User: The surface this 65-residue minibinder covers is mostly loops, plus a stretch of strand, on a cupin domain-containing protein from Rhodobacterales.

Target: MSRIVTIAHDNDRLSATEGPAPDLTPLEGLAVDYANLAEVRGVIVARGRVAPGAEVPAHAGPSDYLLYVLSGQGVLTLCDADGVETSRLTYAPGRLIVFPPDAQHGWINGDGDPLEWLGIDLSGL

Starting binder: MSSRELRREEIRIRKEIARLYRELTRYKKKHPKKRGSKKARRLHRRINALERRLREEFGAQYFSH

Predicted complex (target, then binder):
Amino acid sequence: MSRIVTIAHDNDRLSATEGPAPDLTPLEGLAVDYANLAEVRGVIVARGRVAPGAEVPAHAGPSDYLLYVLSGQGVLTLCDADGVETSRLTYAPGRLIVFPPDAQHGWINGDGDPLEWLGIDLSGL
Amino acid sequence: MSSRELRREEIRIRKEIARLYRELTRYKKKHPKKRGSKKARRLHRRINALERRLREEFGAQYFSH
């Protein structure tokens, strides 16, 4: 189980608080497990996961979102506002994908590893 | 609309969005993507409209990242 360590100032020293990361839970209606891990000044750091071989239809968030792929290989579909695919690209671990607000996209993950990512959601800015 | 009524409507909208996403997923499995069909577009537009309502009327997000 992942741990989150929070470092804080305590006068002229540093303190550390350690706790378990939240479990990933399904987003209703989509085959995506998700959890916010931390929020600092309106920036949310999150994790997401899509099972091997799963497909996620076009969806979008309202904020700028940075997505760093931790695991999995597959296809990112880029869609118009009506969710119709207009182009696609592949992803693999180490790929950073930067989404503007309202960018309709979907996932077609390969049969190997799950798609897992670290997400940075700029909703508070 | 009262606070209780607003909360009930938000829950209803979230459940409908989830239902529509499930319907879209099922439809795409039955009719592999090749048919960027009117039905798929209609489902997406309905989802988009409901997500917009959450943001604008309830200050909420369906994907609360």
């Amino acid at each position: 189980m992942s741990r989150i360590v929070t470092i804080a100032h305590d006068n002229d020293r540093l303190s550390a608080t350690e706790g378990p990361a939240p479990d990933l839970t399904p987003l209703e209606g989509l085959a995506v497990d998700y959890a916010n891990l931390a929020e600092v000044r309106g920036v949310i750091v999150a994790r997401g996961r899509v099972a091997p071989g799963a497909e996620v239809p076009a969806h979008a968030g309202p904020s700028d979102y940075l997505l760093y792929v931790l695991s999995g290989q597959g296809v990112l579909t880029l869609c118009d506002a009506d969710g119709v695919e207009t182009s696609r690209l592949t992803y693999a671990p180490g790929r950073l994908i930067v989404f503007p607000p309202d960018a309709q996209h979907g996932w077609i993950n390969g049969d190997g590893d799950p798609l897992e990512w670290l997400g940075i959601d700029l909703s508070g800015l | 609309m009262s606070s209780r009524e607003l909360r009930r409507e938000e829950i209803r909208i979230r459940k409908e969005i989830a239902r529509l996403y499930r319907e879209l997923t099922r439809y795409k499995k039955k009719h592999p993507k090749k048919r960027g069909s009117k039905k798929a577009r209609r489902l997406h537009r309905r989802i988009n409209a409901l997500e917009r309502r959450l943001r604008e009327e309830f200050g909420a997000q369906y994907f609360s990242h």

The binder's last residue, H65, lies against target Y34 and hydrogen-bonds through its backbone to N36. Is the effect of H65M on affinity positive, negative, or null?

Reply: All structures and binding outcomes here are computed, not measured. The predicted effect is strongly positive, making this mutant the current lead. M65 settles among target Y65, L67, F99, H105 and W117, a largely hydrophobic pocket that probably suits flexible, nonpolar methionine better than histidine.

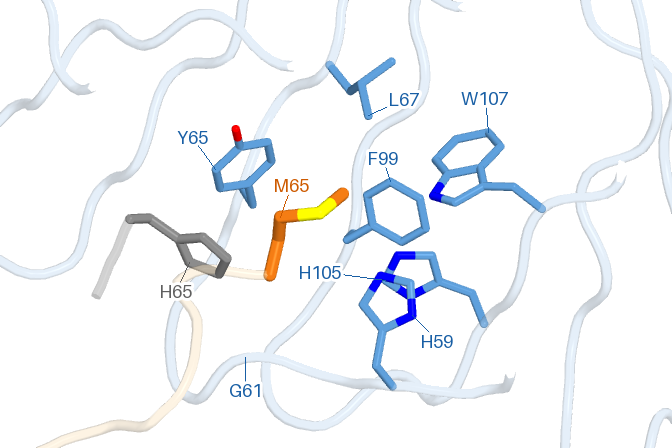
H65M, with the old side chain gray, the new one orange, and target residues including Y65, F99 and H105 blue. Only one of the repeated predictions is pictured each time, with dashes for its possible hydrogen bonds; only those that persist from model to model count as bonds in the text.

User: Binder T25 grazes target P57, F63 contacts L27, V32, Y34 and H59, and S64 touches Y34 and hydrogen-bonds to D121. Does T25I+F63L+S64M bind more tightly than the current lead?

Reply: No, it is predicted to bind about as tightly, so the lead stays. I25 meets target P57, L63 meets L30, V56 and H59, and M64 meets Y65 and D121. Contacts lost along the binder's second helix may offset these gains.

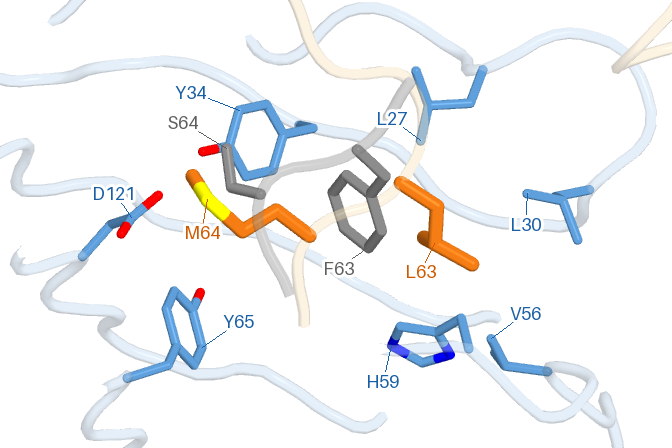
F63L+S64M beside target L30, H59, Y65 and D121.

User: Binder Q61 rests on target P62. Is Q61R likely to gain or lose affinity?

Reply: Likely to lose a great deal, so it is dropped. R61 reaches target I44 and forms a salt bridge with E39, while binder residues 62 to 64 each lose a contact. In this background, arginine may pull the tail out of position.

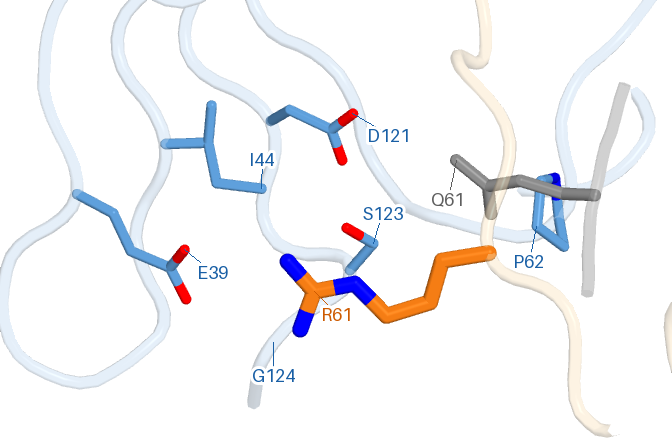
Q61R near target E39, I44 and P62.

User: Y21, in the binder's first helix, lies against target G29, L30 and H59. Would Y21Q mature affinity?

Reply: No, it sharply erodes predicted affinity and is discarded. The mutant cannot be placed reliably on the target, suggesting that glutamine cannot replace the broad ring spanning two target loops.

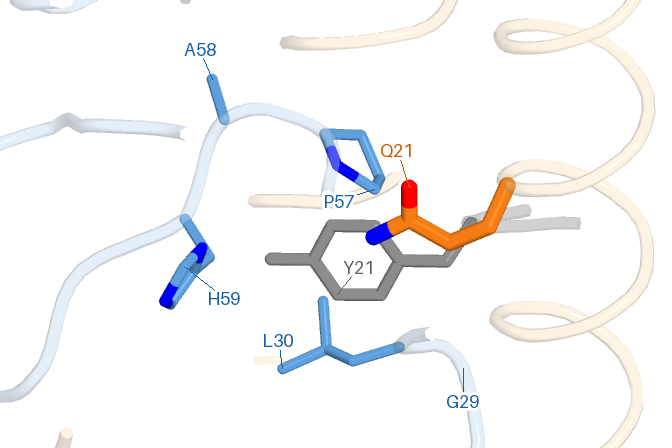
Y21Q with target G29, L30 and H59.

User: R55, in the binder's second helix, has no lasting target contact. Is the effect of R55W positive, negative, or null?

Reply: Negative in the prediction, so the lead stands. W55 reaches target P62 and S123, but binder M65 loses target Y65 and F99, and binder R45 no longer rests on D82. The new contact may come at the expense of fit elsewhere.

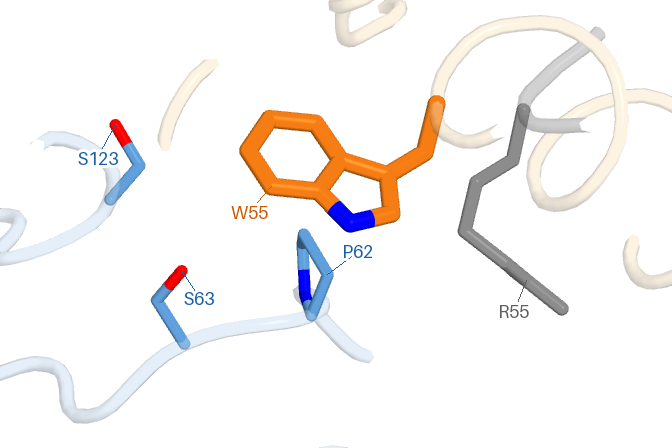
R55W beside target P62, S63 and S123.

User: Back at binder Q61, which touches target P62, does Q61M bind more tightly?

Reply: No, about as tightly by prediction, and it is not kept. M61 still touches P62, a contact that apparently needs no amide.

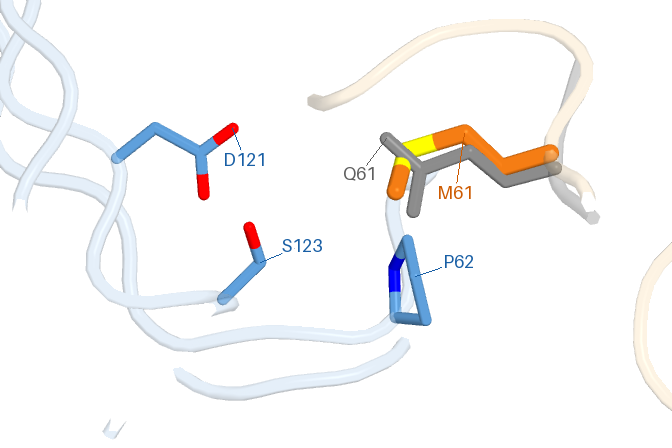
Q61M near target P62, D121 and S123.

User: Binder loop residue R35 pairs with target E55, F63 contacts L27, V32, Y34 and H59, and S64 engages Y34 and D121. Is R35H+F63M+S64K likely to gain or lose affinity?

Reply: Likely to lose heavily, so the lead holds. The E55 salt bridge and D121 hydrogen bond vanish, and all three new side chains merely skim the target. Those losses probably add up, though no single substitution can be blamed.

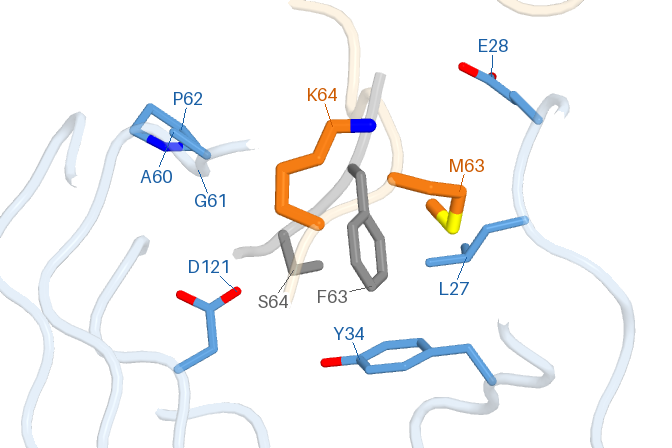
F63M+S64K with target L27, Y34 and D121.

User: Binder K28 brushes target G83, R55 has no steady partner, and S64 engages Y34 and D121. Would K28F+R55W+S64R mature affinity?

Reply: Yes, predicted affinity improves, and this becomes the current lead. R64 forms a salt bridge with target D121, hydrogen-bonds with Y34, N36 and Y65, and lies along I44. W55 covers target P62 and S123, while F28 finds no stable partner. Since R55W alone hurts, the long, positive R64 is the likeliest contributor, but it is not tested separately.

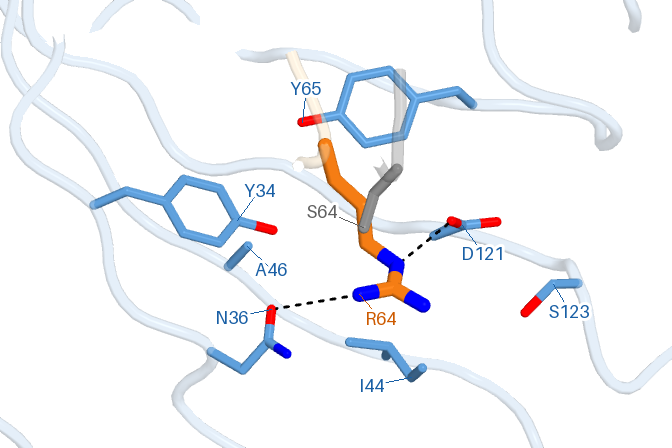
S64R among target Y34, N36, I44, Y65 and D121.

User: Binder Q61 now touches target P62 and hydrogen-bonds to D121. Is the effect of Q61R here positive, negative, or null?

Reply: Essentially null, as modelled, and the lead is unchanged. R61 keeps P62 and pairs with D121 rather than E39. The previously damaging substitution may be tolerated because binder R64 now steadies the tail.

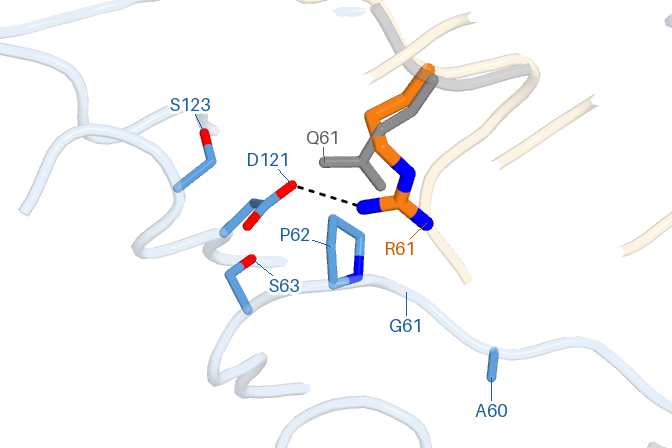
Q61R beside target P62 and D121.

User: Binder R4 has no steady contact, T25 grazes target G29, and Q61 engages P62 and D121. Does R4G+T25I+Q61R bind more tightly?

Reply: No, predicted binding is about the same, so it is set aside. G4 stays unengaged, I25 reaches target P57, and R61 again pairs with D121, perhaps just exchanging one polar interaction for another.

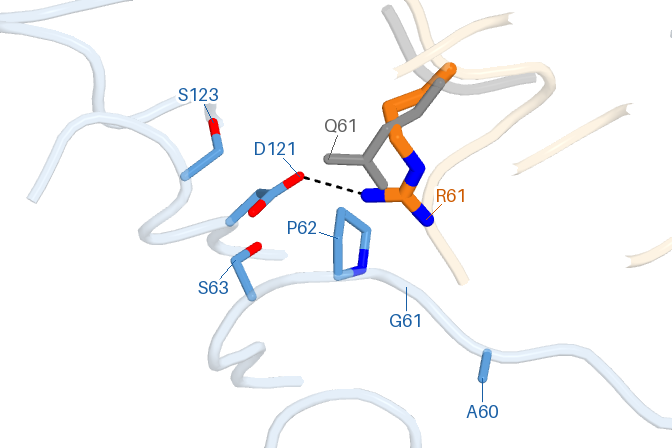
Q61R with target G61, P62 and D121.

User: Is T25I alone, replacing that light touch on target G29, likely to gain or lose affinity?

Reply: Likely neither; affinity probably holds, and so does the lead. I25 adds nonpolar contact with target L30 and P57, apparently too little to matter alone.

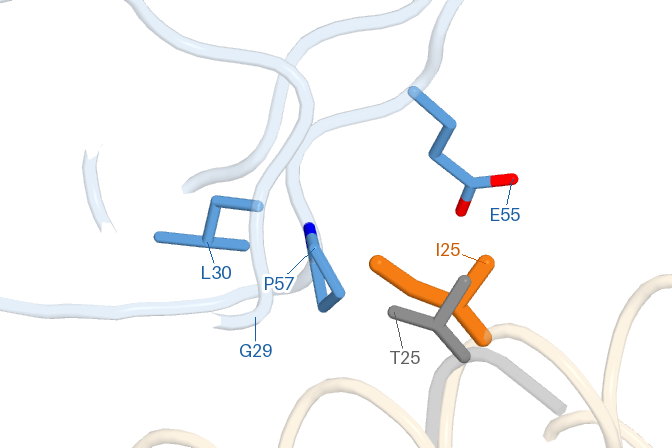
T25I near target G29, L30 and P57.

User: Binder T25 grazes target G29, N48 hydrogen-bonds to Q104, and F63 contacts L27, L30, Y34, V56 and H59. Would T25I+N48S+F63L mature affinity?

Reply: Yes, computed affinity rises, and all three enter the current lead. I25 meets target P57, S48 only brushes Q104, and L63 retains L30 and H59. Binder H44 gains a hydrogen bond to the target's A81 backbone, and M65 gains V32. Smaller side chains may let their neighbours settle, but the contacts do not clearly explain the gain.

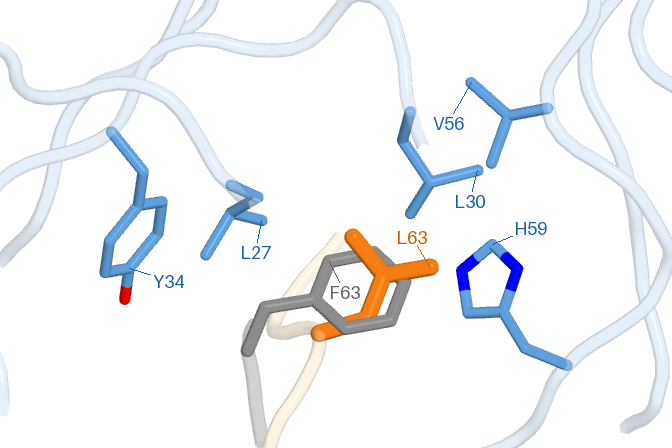
F63L among target L27, L30, Y34, V56 and H59.

User: Binder K15 skims target E28, R35 pairs with E55, and R41 pairs with D82 while touching V84. Is the effect of K15R+R35Y+R41Y positive, negative, or null?

Reply: Strongly negative by prediction, so it is rejected. No dependable bound arrangement emerges. Removing two arginines that face acidic target residues is a plausible cause, though the substitutions are not separated.

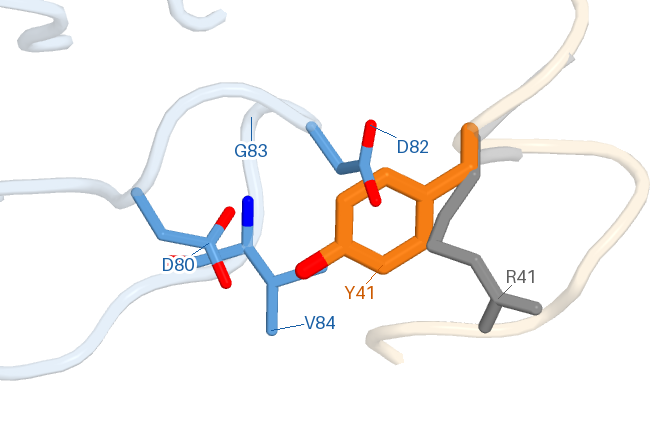
R41Y, overlaid on the earlier pose, near target D82 and V84.

User: Binder R22 pairs with target E28 and touches G29, W55 covers P62 and S123, and L63 contacts L30 and H59. Does R22Q+W55F+L63Q bind more tightly?

Reply: No, it is expected to bind far less tightly and is dropped. Q22 trades the salt bridge for a hydrogen bond to the target's G29 backbone, F55 keeps only P62, and Q63 shifts to G61. Losing both charge pairing and nonpolar contact probably contributes.

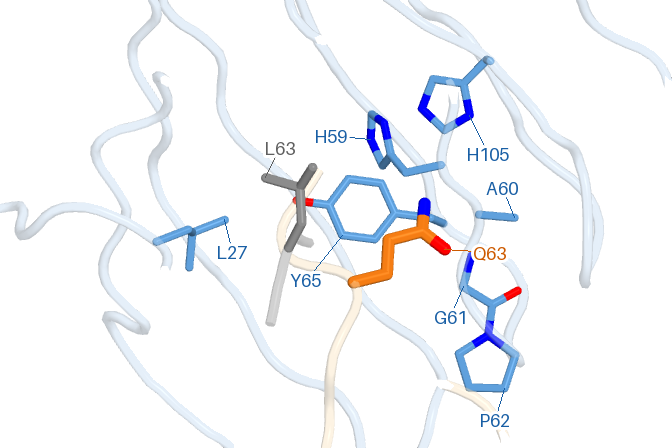
L63Q beside target H59, G61 and P62.

User: The binder's helical residues S3, I13 and E56 make no steady target contact. Is S3P+I13V+E56R likely to gain or lose affinity?

Reply: Likely neither, and the lead remains. The replacements also stay unengaged, which presumably explains their tolerance.

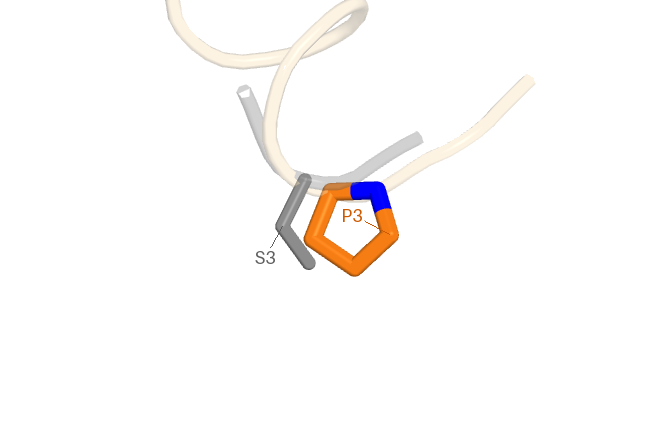
S3P, with no target residue close enough to draw.

User: Binder Q61 still rests on target P62 and hydrogen-bonds to D121. Would Q61F mature affinity?

Reply: No, predicted affinity stays flat, and it is not adopted. F61 only grazes D121, suggesting that glutamine's contacts are dispensable.

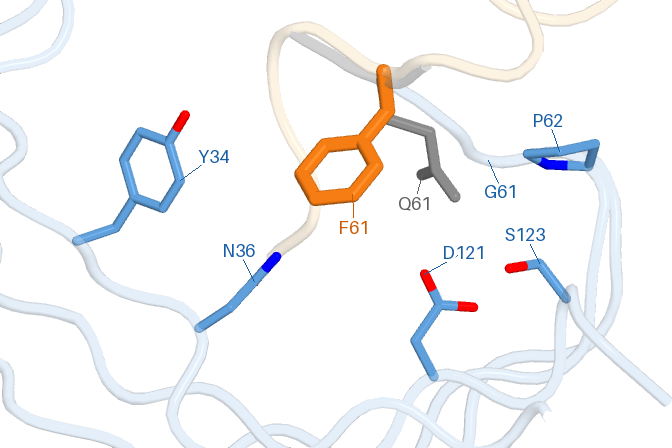
Q61F near target P62, D121 and S123.

User: Which design is best overall, and what does this target want?

Reply: The best carries T25I+K28F+N48S+R55W+F63L+S64R+H65M and is predicted to bind far better than the start, with a confidently modelled interface.

Final binder: MSSRELRREEIRIRKEIARLYRELIRYFKKHPKKRGSKKARRLHRRISALERRLWEEFGAQYLRM

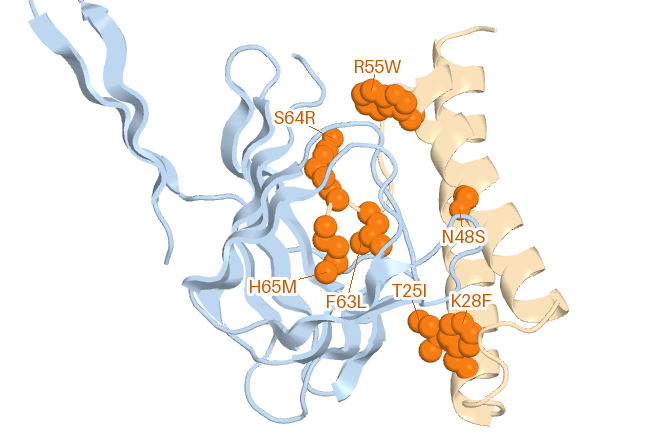
The final complex, with the target pale blue, the binder pale orange and the substituted side chains as orange spheres.

The predictions favor an anchored binder tail. Methionine at 65 has the clearest support, ending among target V32, V50, V56, W107 and W117. Arginine at 64, facing target D121, and leucine at 63, against L30 and H59, are favored within combinations, and phenylalanine also serves at 63. Elsewhere, the predictions favor keeping binder Y21 and, less certainly, the arginines at 22, 35 and 41 opposite target E28, E55 and D82.

They disfavor glutamine at binder position 21, tryptophan at 55 without accompanying changes, and combinations that remove those salt bridges or make 63 polar. Position 61 accepts varied side chains, but arginine there is tolerated only in designs that already carry F28, W55 and R64.